Antibody substitutions against a VRR-NUC domain-containing protein

The target is a VRR-NUC domain-containing protein from Candidatus Kaiserbacteria bacterium: MHRAARRDKNEAEIIEALRRHGYSVDQVDSDGTPDLLVGFAGINLLMEVKSKSGKLTKPQVKWHEHWGGQKAIIRSVDEALNVAEGYFNA

Starting Fv (chains numbered sequentially, H: for heavy and L: for light, with target residues unprefixed): VH: QVHLEESGGGLVKPGGSLRLSCVASGFTLSSYQMSWIRQAPGKGLEWLSYIGTYDGYTSNADSMKGRFTISRDNARSSLYLQVHSLRVEDTAVYYCARGLRGAPGALNALDHWGQGTLVTVSS VL: QSALTQPPSASGTPGQRVTISCSGSSSNIGGQYVHWYQQLPGTAPKLLIYSDNNRPSGVPDRFSGSRSGTSASLAISGLRSEDEADYYCAAYDTILSLGVFGTGTKVTVL

Here is the predicted structure of the unmutated complex.
Amino acid sequence: MHRAARRDKNEAEIIEALRRHGYSVDQVDSDGTPDLLVGFAGINLLMEVKSKSGKLTKPQVKWHEHWGGQKAIIRSVDEALNVAEGYFNA
Amino acid sequence: QVHLEESGGGLVKPGGSLRLSCVASGFTLSSYQMSWIRQAPGKGLEWLSYIGTYDGYTSNADSMKGRFTISRDNARSSLYLQVHSLRVEDTAVYYCARGLRGAPGALNALDHWGQGTLVTVSS
Amino acid sequence: QSALTQPPSASGTPGQRVTISCSGSSSNIGGQYVHWYQQLPGTAPKLLIYSDNNRPSGVPDRFSGSRSGTSASLAISGLRSEDEADYYCAAYDTILSLGVFGTGTKVTVL
């Protein structure tokens, strides 16, 4: 539970910030998949939430290698907002 | 008209430092992602650093190991690259470039480039 | 520093079609848009194609781009002598949190 509680805390800050900026955000709970599904203007982006020093697990590496859709790794609130603005500001 | 003009290059000894400047005109600097790119003589392009729009989020190439720091001064409409501990292999033309808005992508395409400033590191 | 892989050179005669490949990975091309830059000799790069397949104003429609999987391609149809330049692909890399350029392709018009 400690790892889940830590992820939930960091992830919760990122979710709150994205939602405050008008993005739809849902959590994804499936082995190896990114943590967040982020939507805006009919387009989706998957975001993997990691700590600054966190590395992808083997299931995550495998998922990222075969996934052909839009995806990003996010380590902070500011990074999440910057990536979302760049990606969805079309 | 959008214009970017780099300055601050020159000849410097190994271990030295420089501050490169890029003066922007024709747009609001704070509204755009901005980047520094370099090109060593006869070599390809290398993305060094960028600064985003949210709280000035910055990212730097791992190869720089904290030797390079991007910043901007919106009141002066200027972008900076502070370079420390210069090595001979840092000899290159250094470009500033603006990120295109209105197109999708986590990092914007570079729609305007300056003409570059040459940094030569030689003993 | 990672780079996207491009052939070092490509050539054609005037009027021909030339394609330039750009190979990346799941951390860059596989999940991000690809941009292309043209660098004429002695000049700064200029944006040629953005977000896989879009041309900025002033870029002729004989330049086109595509992306599939972890690879991208630039096509130059109706090759002209003024197309002799270096061409670079670029994409955001989500592991590096930074853009990466391709190794560059010199196009020669024979």

All structures and effects on binding here are computed, and none has been measured in an experiment.

Design 1 combines H:Y54T and H:D55K. In the starting Fv, H:Y54 rests against target H21, L81 and E85, and H:D55 lies against the like-charged D78. The variant shows a predicted loss of affinity, so the starting Fv remains the parent, the best design so far. No reliable bound arrangement emerges. Losing the large ring may cost more than relieving the repulsion gains.

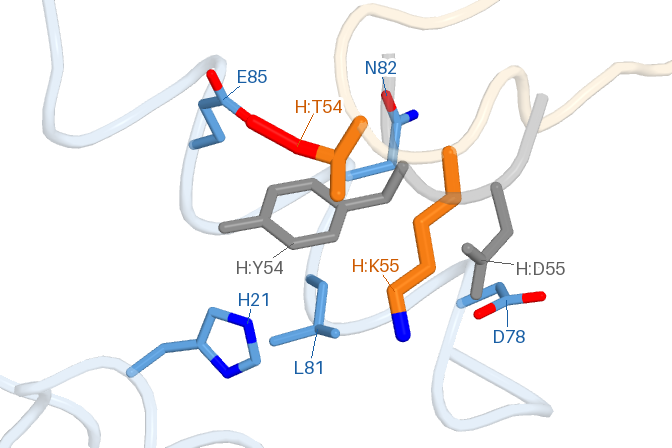
H:Y54T and H:D55K near H21, D78, L81, N82 and E85, with old side chains gray, new ones orange and target residues blue. In every panel, a dashed line is a polar contact in that particular model; the text follows the consensus of the predictions, so the two can differ.

Design 2 makes H:R101Y, replacing a CDR-H3 arginine that forms a salt bridge with E85. Under this substitution, the interface is predicted to become neither stronger nor weaker, and the parent stays. The tyrosine lies against N89, while L:Y33 loses contact with Y87. The salt bridge may be worth little, or the new packing may offset its loss.

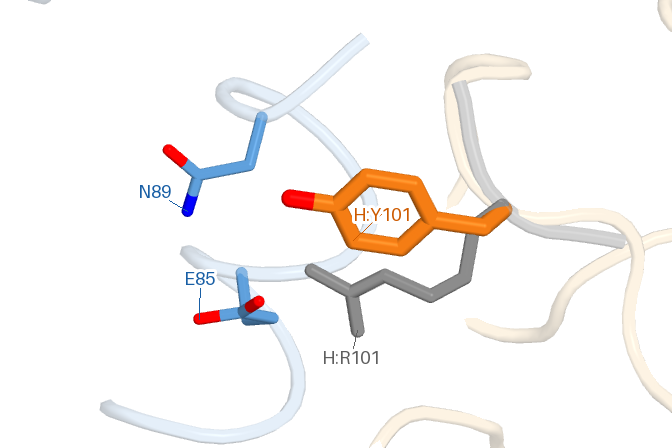
H:R101Y beside target E85 and N89.

Design 3 makes L:G30M in CDR-L1, where the glycine only grazes W67, G68, G69 and K71. The prediction has the antibody binding more tightly, and this becomes the parent. Methionine settles against H66, W67 and G68, probably covering surface that glycine, with no side chain, leaves exposed.

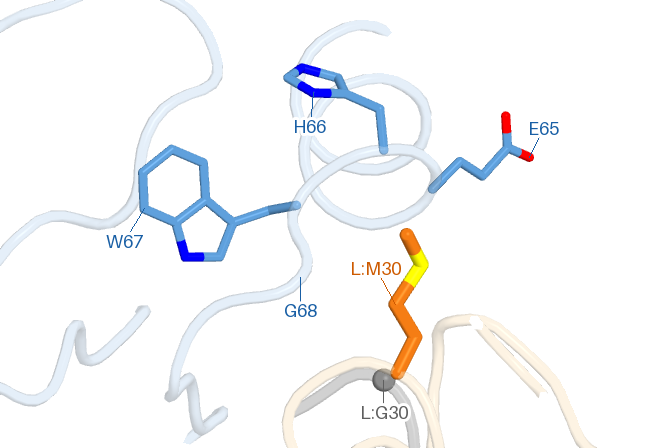
L:G30M beside target E65, H66, W67 and G68.

Design 4 pairs H:G52D with H:G105H. H:G52 just reaches N82, and H:G105 makes backbone-to-backbone hydrogen bonds with G86 and Y87. The result is a large predicted affinity loss, and both are discarded. The model finds no dependable placement for the antibody. Either glycine may sit where a side chain has no room.

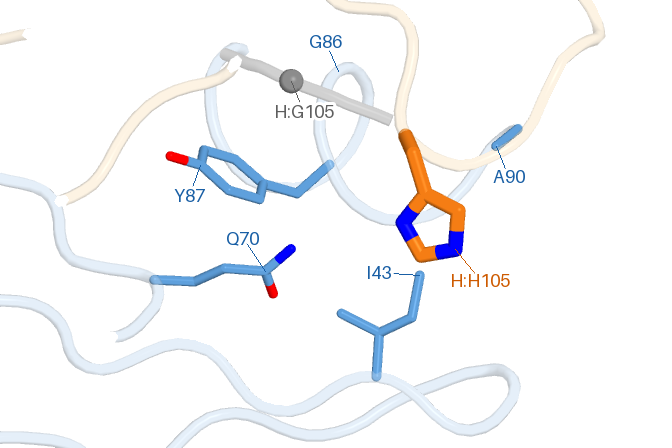
H:G105H, overlaid on the parent's pose, with target I43, Q70, G86, Y87 and A90.

Design 5 pairs H:G52K with H:P104G, changing the glycine near N82 and a CDR-H3 proline that leans on Y87 and A90. With these, the modeled interface becomes much weaker, and the parent is unchanged. The binding geometry is uncertain. Lysine may crowd the target helix, and exchanging rigid proline for glycine may loosen CDR-H3.

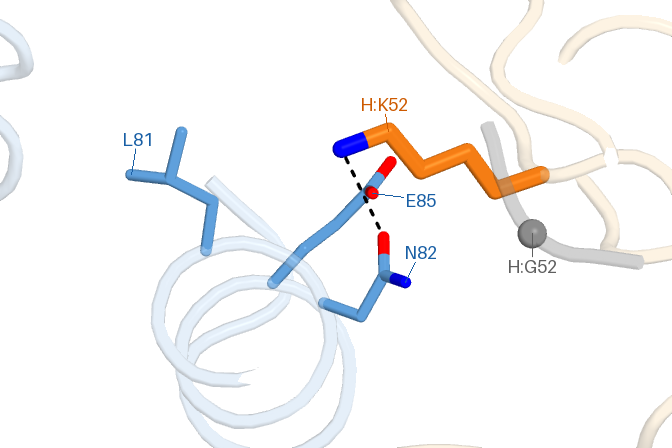
H:G52K beside target L81, N82 and E85.

Design 6 combines H:D55R and L:Y33F. The aspartate sits close to the acidic D78, and the tyrosine both touches and hydrogen-bonds to Q70. The pair is expected to leave the antibody binding more tightly, and both carry forward. H:R55 lies against D78, while L:F33 gives up the hydrogen bond but contacts Q70 and Y87. Relief of charge repulsion and added aromatic packing are both plausible causes, and their shares cannot be separated.

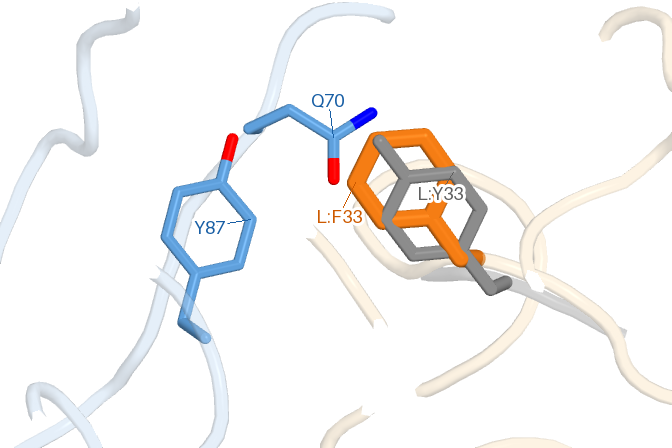
L:Y33F beside target Q70 and Y87.

Design 7 makes H:Y57R and L:M30R. The tyrosine spans D78, E79 and N82, and the methionine runs along E65 through G68. Predicted affinity falls, and neither is kept. L:R30 hydrogen-bonds to the backbone of E65 and H66, but H:R57 touches only D78. H:R55 also loses its packing on D78, and L:I95 and L:S97 lose their hydrogen bonds to R75. The new bonds apparently do not repay these losses.

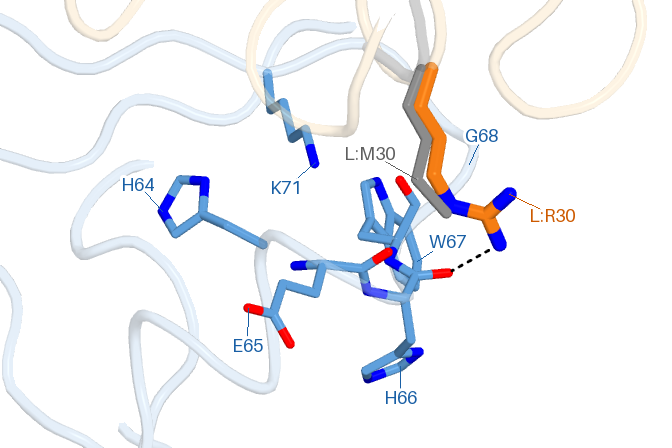
L:M30R beside target H64 through G68 and K71.

Design 8 makes L:I95S and L:S97T in CDR-L3. The backbone of L:I95 hydrogen-bonds to R75, and L:S97 bonds to R75 and E79. Under these substitutions, the interface is predicted to weaken, so the parent stands. L:S95 merely brushes I73 and R75, as L:T97 does R75 and E79, although H:Y54 gains contact with D78. The lost hydrogen bonds are the likely cost: threonine keeps a hydroxyl but may not present it as serine does.

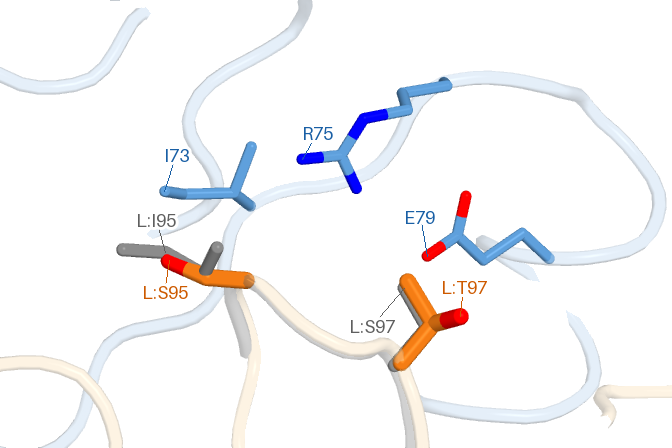
L:S97T and L:I95S beside target I73, R75 and E79.

Design 9 makes L:M30W alone, at the methionine lying along E65 through G68. In the model this leaves the antibody binding less tightly, and methionine stays. Tryptophan contacts H66, W67 and G68 and hydrogen-bonds to the backbone of E65 and W67, but L:T94 loses its backbone bond to R75. The rigid ring may fit locally while nudging the rest of the light chain out of place.

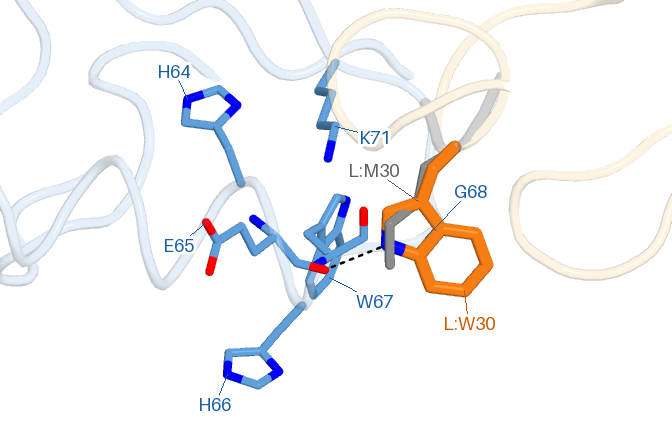
L:M30W beside target H64 through G68 and K71.

Design 10 combines H:Q33R and H:G52L. The CDR-H1 glutamine hydrogen-bonds to the backbone of N82, the residue that the glycine skims. Predicted affinity drops sharply, and the parent is retained. No trustworthy complex is obtained. Two bulky replacements facing N82 may keep the heavy chain from approaching the helix.

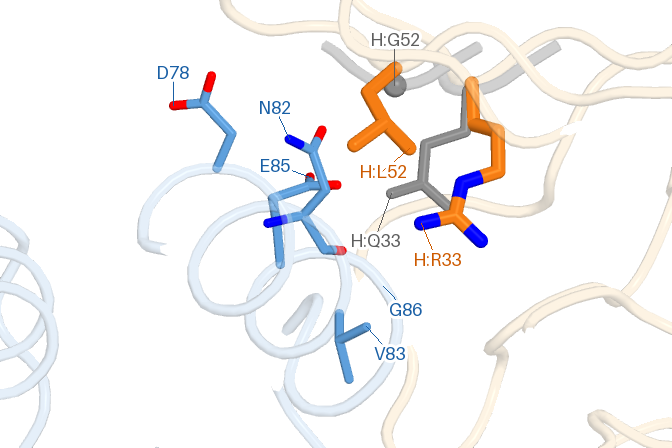
H:Q33R and H:G52L, overlaid on the parent's pose, with target D78, N82, V83, E85 and G86.

Design 11 pairs H:Q33R with L:G31E. The glutamine bonds to the N82 backbone, and L:G31 shares a backbone hydrogen bond with K71. With this pair, the computed interface becomes far weaker, and neither is adopted. Again the antibody cannot be placed with confidence. H:Q33R is a suspect because it also appears in design 10, but the long, charged glutamate could equally disturb CDR-L1.

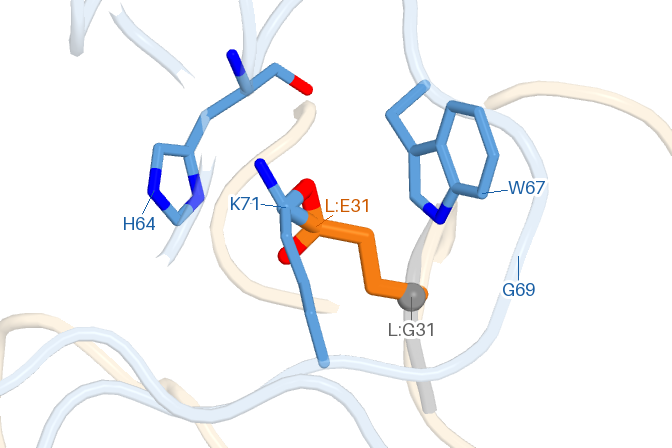
L:G31E beside target H64, W67, G69 and K71.

Design 12 combines H:Y54M and L:Q32F. The tyrosine touches target H21 and L81 and bonds through its backbone to N82, while the glutamine hydrogen-bonds to the K71 backbone. The antibody is predicted to bind more tightly, and this is the new parent. H:M54 keeps the backbone bond and lies across L81, N82 and E85. L:F32 nestles among L45, K71, A72 and Y87. H:L107 takes over from L:F33 against Y87, and L:T94 and L:I95 lose their backbone bonds to R75. Nonpolar burial at one or both sites seems to outweigh the lost bonds.

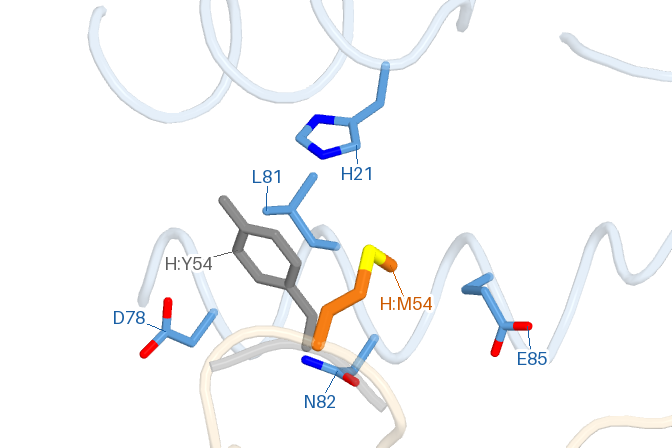
H:Y54M beside target H21, D78, L81, N82 and E85.

Design 13 makes H:Y57F and H:A106V. The tyrosine covers D78, E79 and N82, and the alanine makes only glancing contact with G86 and Y87. The variant gives a large predicted affinity loss and is set aside. With no reliable structure, contacts cannot explain it. The tyrosine hydroxyl may matter on this polar patch, or branched valine may distort CDR-H3.

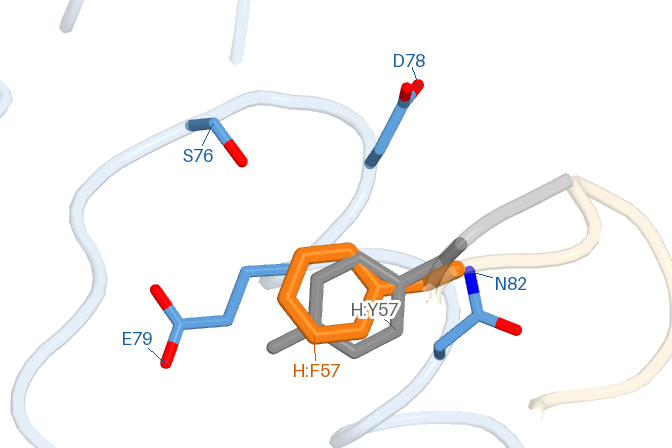
H:Y57F, overlaid on the parent's pose, with target S76, D78, E79 and N82.

Design 14 makes H:G52T and H:M54Q in CDR-H2. The glycine scarcely meets N82, while the methionine covers L81, N82 and E85. Under these substitutions, the interface is expected to become much weaker, and the parent remains. The antibody shifts on the target, with H:T52 against N82 and H:Q54 lacking a steady partner. H:T53 gains a bond to E85 and H:R55 reaches L81 and N82, but H:Q33 and H:T53 lose their bonds to N82, and H:Y57 leaves E79. Threonine may push the loop away, and polar glutamine may suit L81 poorly.

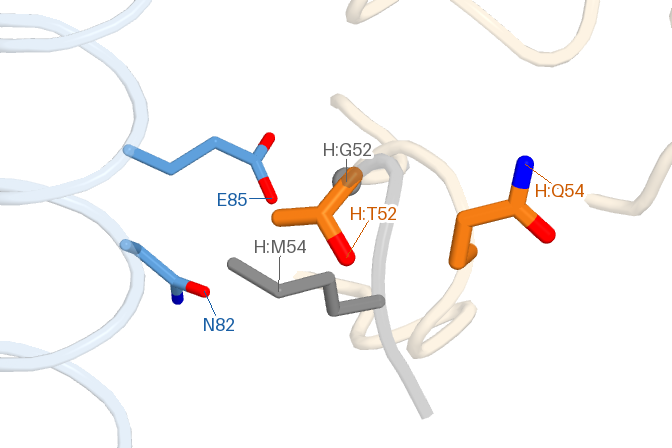
H:M54Q and H:G52T beside target N82 and E85, with the parent overlaid on the variant's pose.

Design 15 makes H:A103S and H:L107N in CDR-H3. The alanine pairs backbone to backbone with N89, and the leucine rests on G86 and Y87. As modeled, the antibody binds less tightly, and both are dropped. H:S103 still bonds to N89, and H:N107 keeps the packing and adds a backbone bond with G86. Elsewhere, H:T53 replaces H:Q33 in bonding to E85, H:G102 loses its backbone pairing with N89, and L:M30 leaves E65. A polar amide may be a poorer neighbor than leucine for the Y87 ring.

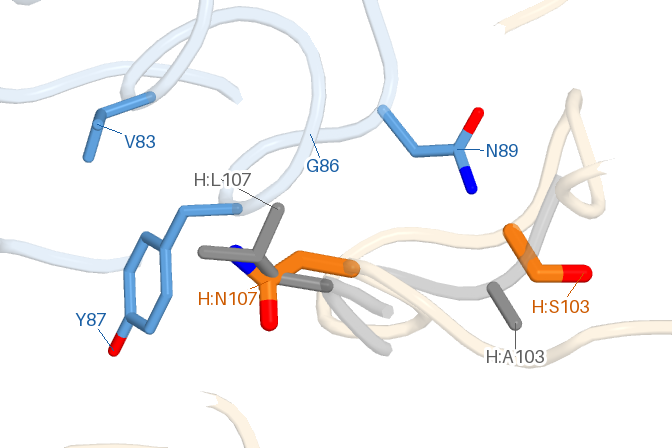
H:L107N and H:A103S beside target V83, G86, Y87 and N89.

Design 16 combines H:T53I and H:Y57N. The threonine's backbone bonds to N82, and the tyrosine lies over D78, E79 and N82. Predicted affinity falls steeply, leaving the parent in place. The bound position is unresolved. Asparagine may be too small to stand in for the ring, and isoleucine removes a hydroxyl near E85.

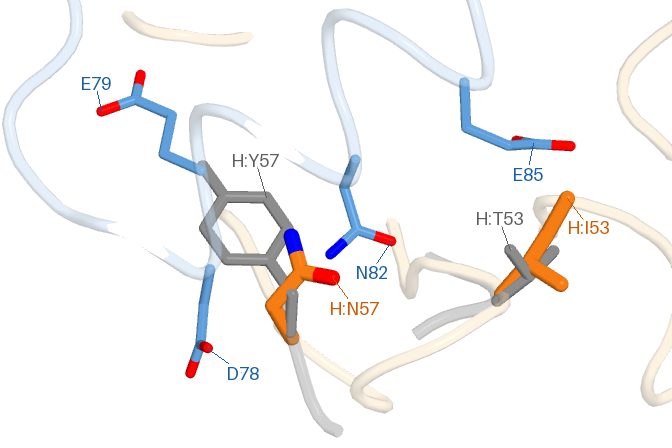
H:Y57N and H:T53I, overlaid on the parent's pose, with target D78, E79, N82 and E85.

Design 17 makes H:T53A and H:L100V, at residues whose backbones hydrogen-bond to N82 and N89 respectively. With these, the modeled interface weakens, and neither carries forward. H:V100 keeps its bond, but the backbone of H:A53 bonds to E85 instead, and H:M54 stops packing against N82. This suggests that threonine helps seat CDR-H2, though valine may share the blame.

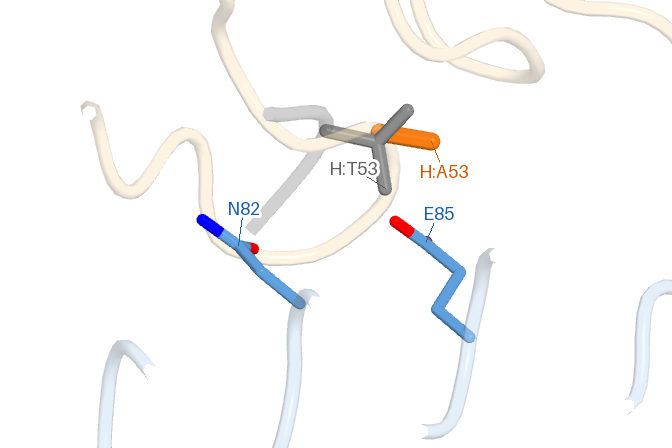
H:T53A beside target N82 and E85.

Design 18 combines H:L100I and L:G31S. The leucine's backbone bonds to N89, and in this parent the glycine only skims G69, Q70 and K71. The pair is predicted to leave the antibody binding more tightly, and both are kept. H:I100 preserves the N89 bond, while L:S31 lies against K71 and hydrogen-bonds to it through both backbone and side chain. H:T53 gains packing and a bond with E85, and L:M30 loses W67. The small serine plausibly secures CDR-L1, but its effect is not isolated from that of the isoleucine.

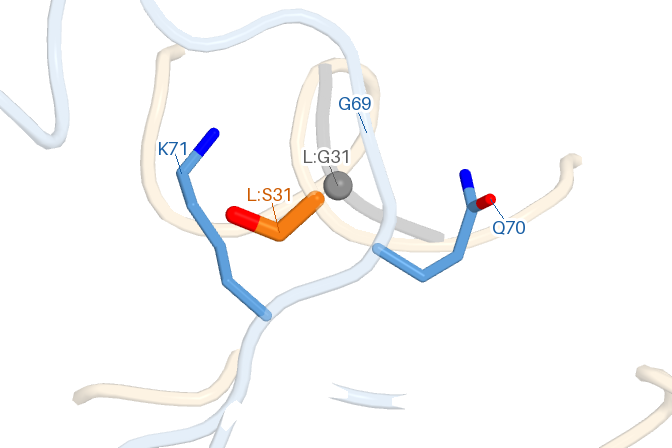
L:G31S beside target G69, Q70 and K71.

Design 18 is the best overall, with a confidently modeled interface and far better predicted binding than the start. It carries H:Y54M, H:D55R, H:L100I, L:G30M, L:G31S, L:Q32F and L:Y33F.

Final sequence: VH: QVHLEESGGGLVKPGGSLRLSCVASGFTLSSYQMSWIRQAPGKGLEWLSYIGTMRGYTSNADSMKGRFTISRDNARSSLYLQVHSLRVEDTAVYYCARGIRGAPGALNALDHWGQGTLVTVSS VL: QSALTQPPSASGTPGQRVTISCSGSSSNIMSFFVHWYQQLPGTAPKLLIYSDNNRPSGVPDRFSGSRSGTSASLAISGLRSEDEADYYCAAYDTILSLGVFGTGTKVTVL

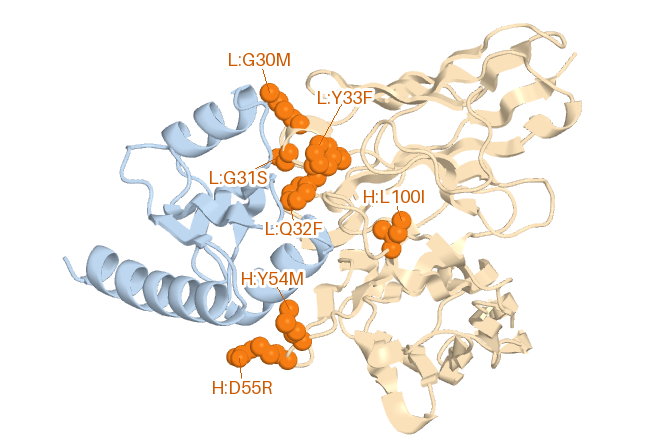
The whole final complex, with the target pale blue, the antibody pale orange and side chains that differ from the start as orange spheres.

Along the target helix from D78 to Y87, the predictions favor a close-fitting heavy chain. Positive H:R55 forms a salt bridge with D78 in the final model, flexible and nonpolar H:M54 covers L81, and aromatic H:Y57 spans D78, E79 and N82. Polar H:Q33 and H:T53 bond to N82 and E85. CDR-H3 holds G86, Y87 and N89 mainly through its backbone, with nonpolar H:L107 against Y87.

On the light chain, the predictions favor methionine at L:30 beside E65 and H66, a small hydroxyl residue at L:31 for K71, and phenylalanines at L:32, among L45, A72 and Y87, and at L:33, against Q70. The small polar residues L:T94 and L:S97 bond to I73 and E79 respectively. Of the retained substitutions, only L:G30M is tested alone.

The predictions disfavor tryptophan at L:30, despite its extra hydrogen bonds. Every design that replaces H:G52, H:Y57, H:T53 or H:Q33 also has weaker predicted binding, much weaker whenever H:G52 gains a side chain. Those substitutions always come in pairs, so the case for preserving these residues rests on a recurring pattern.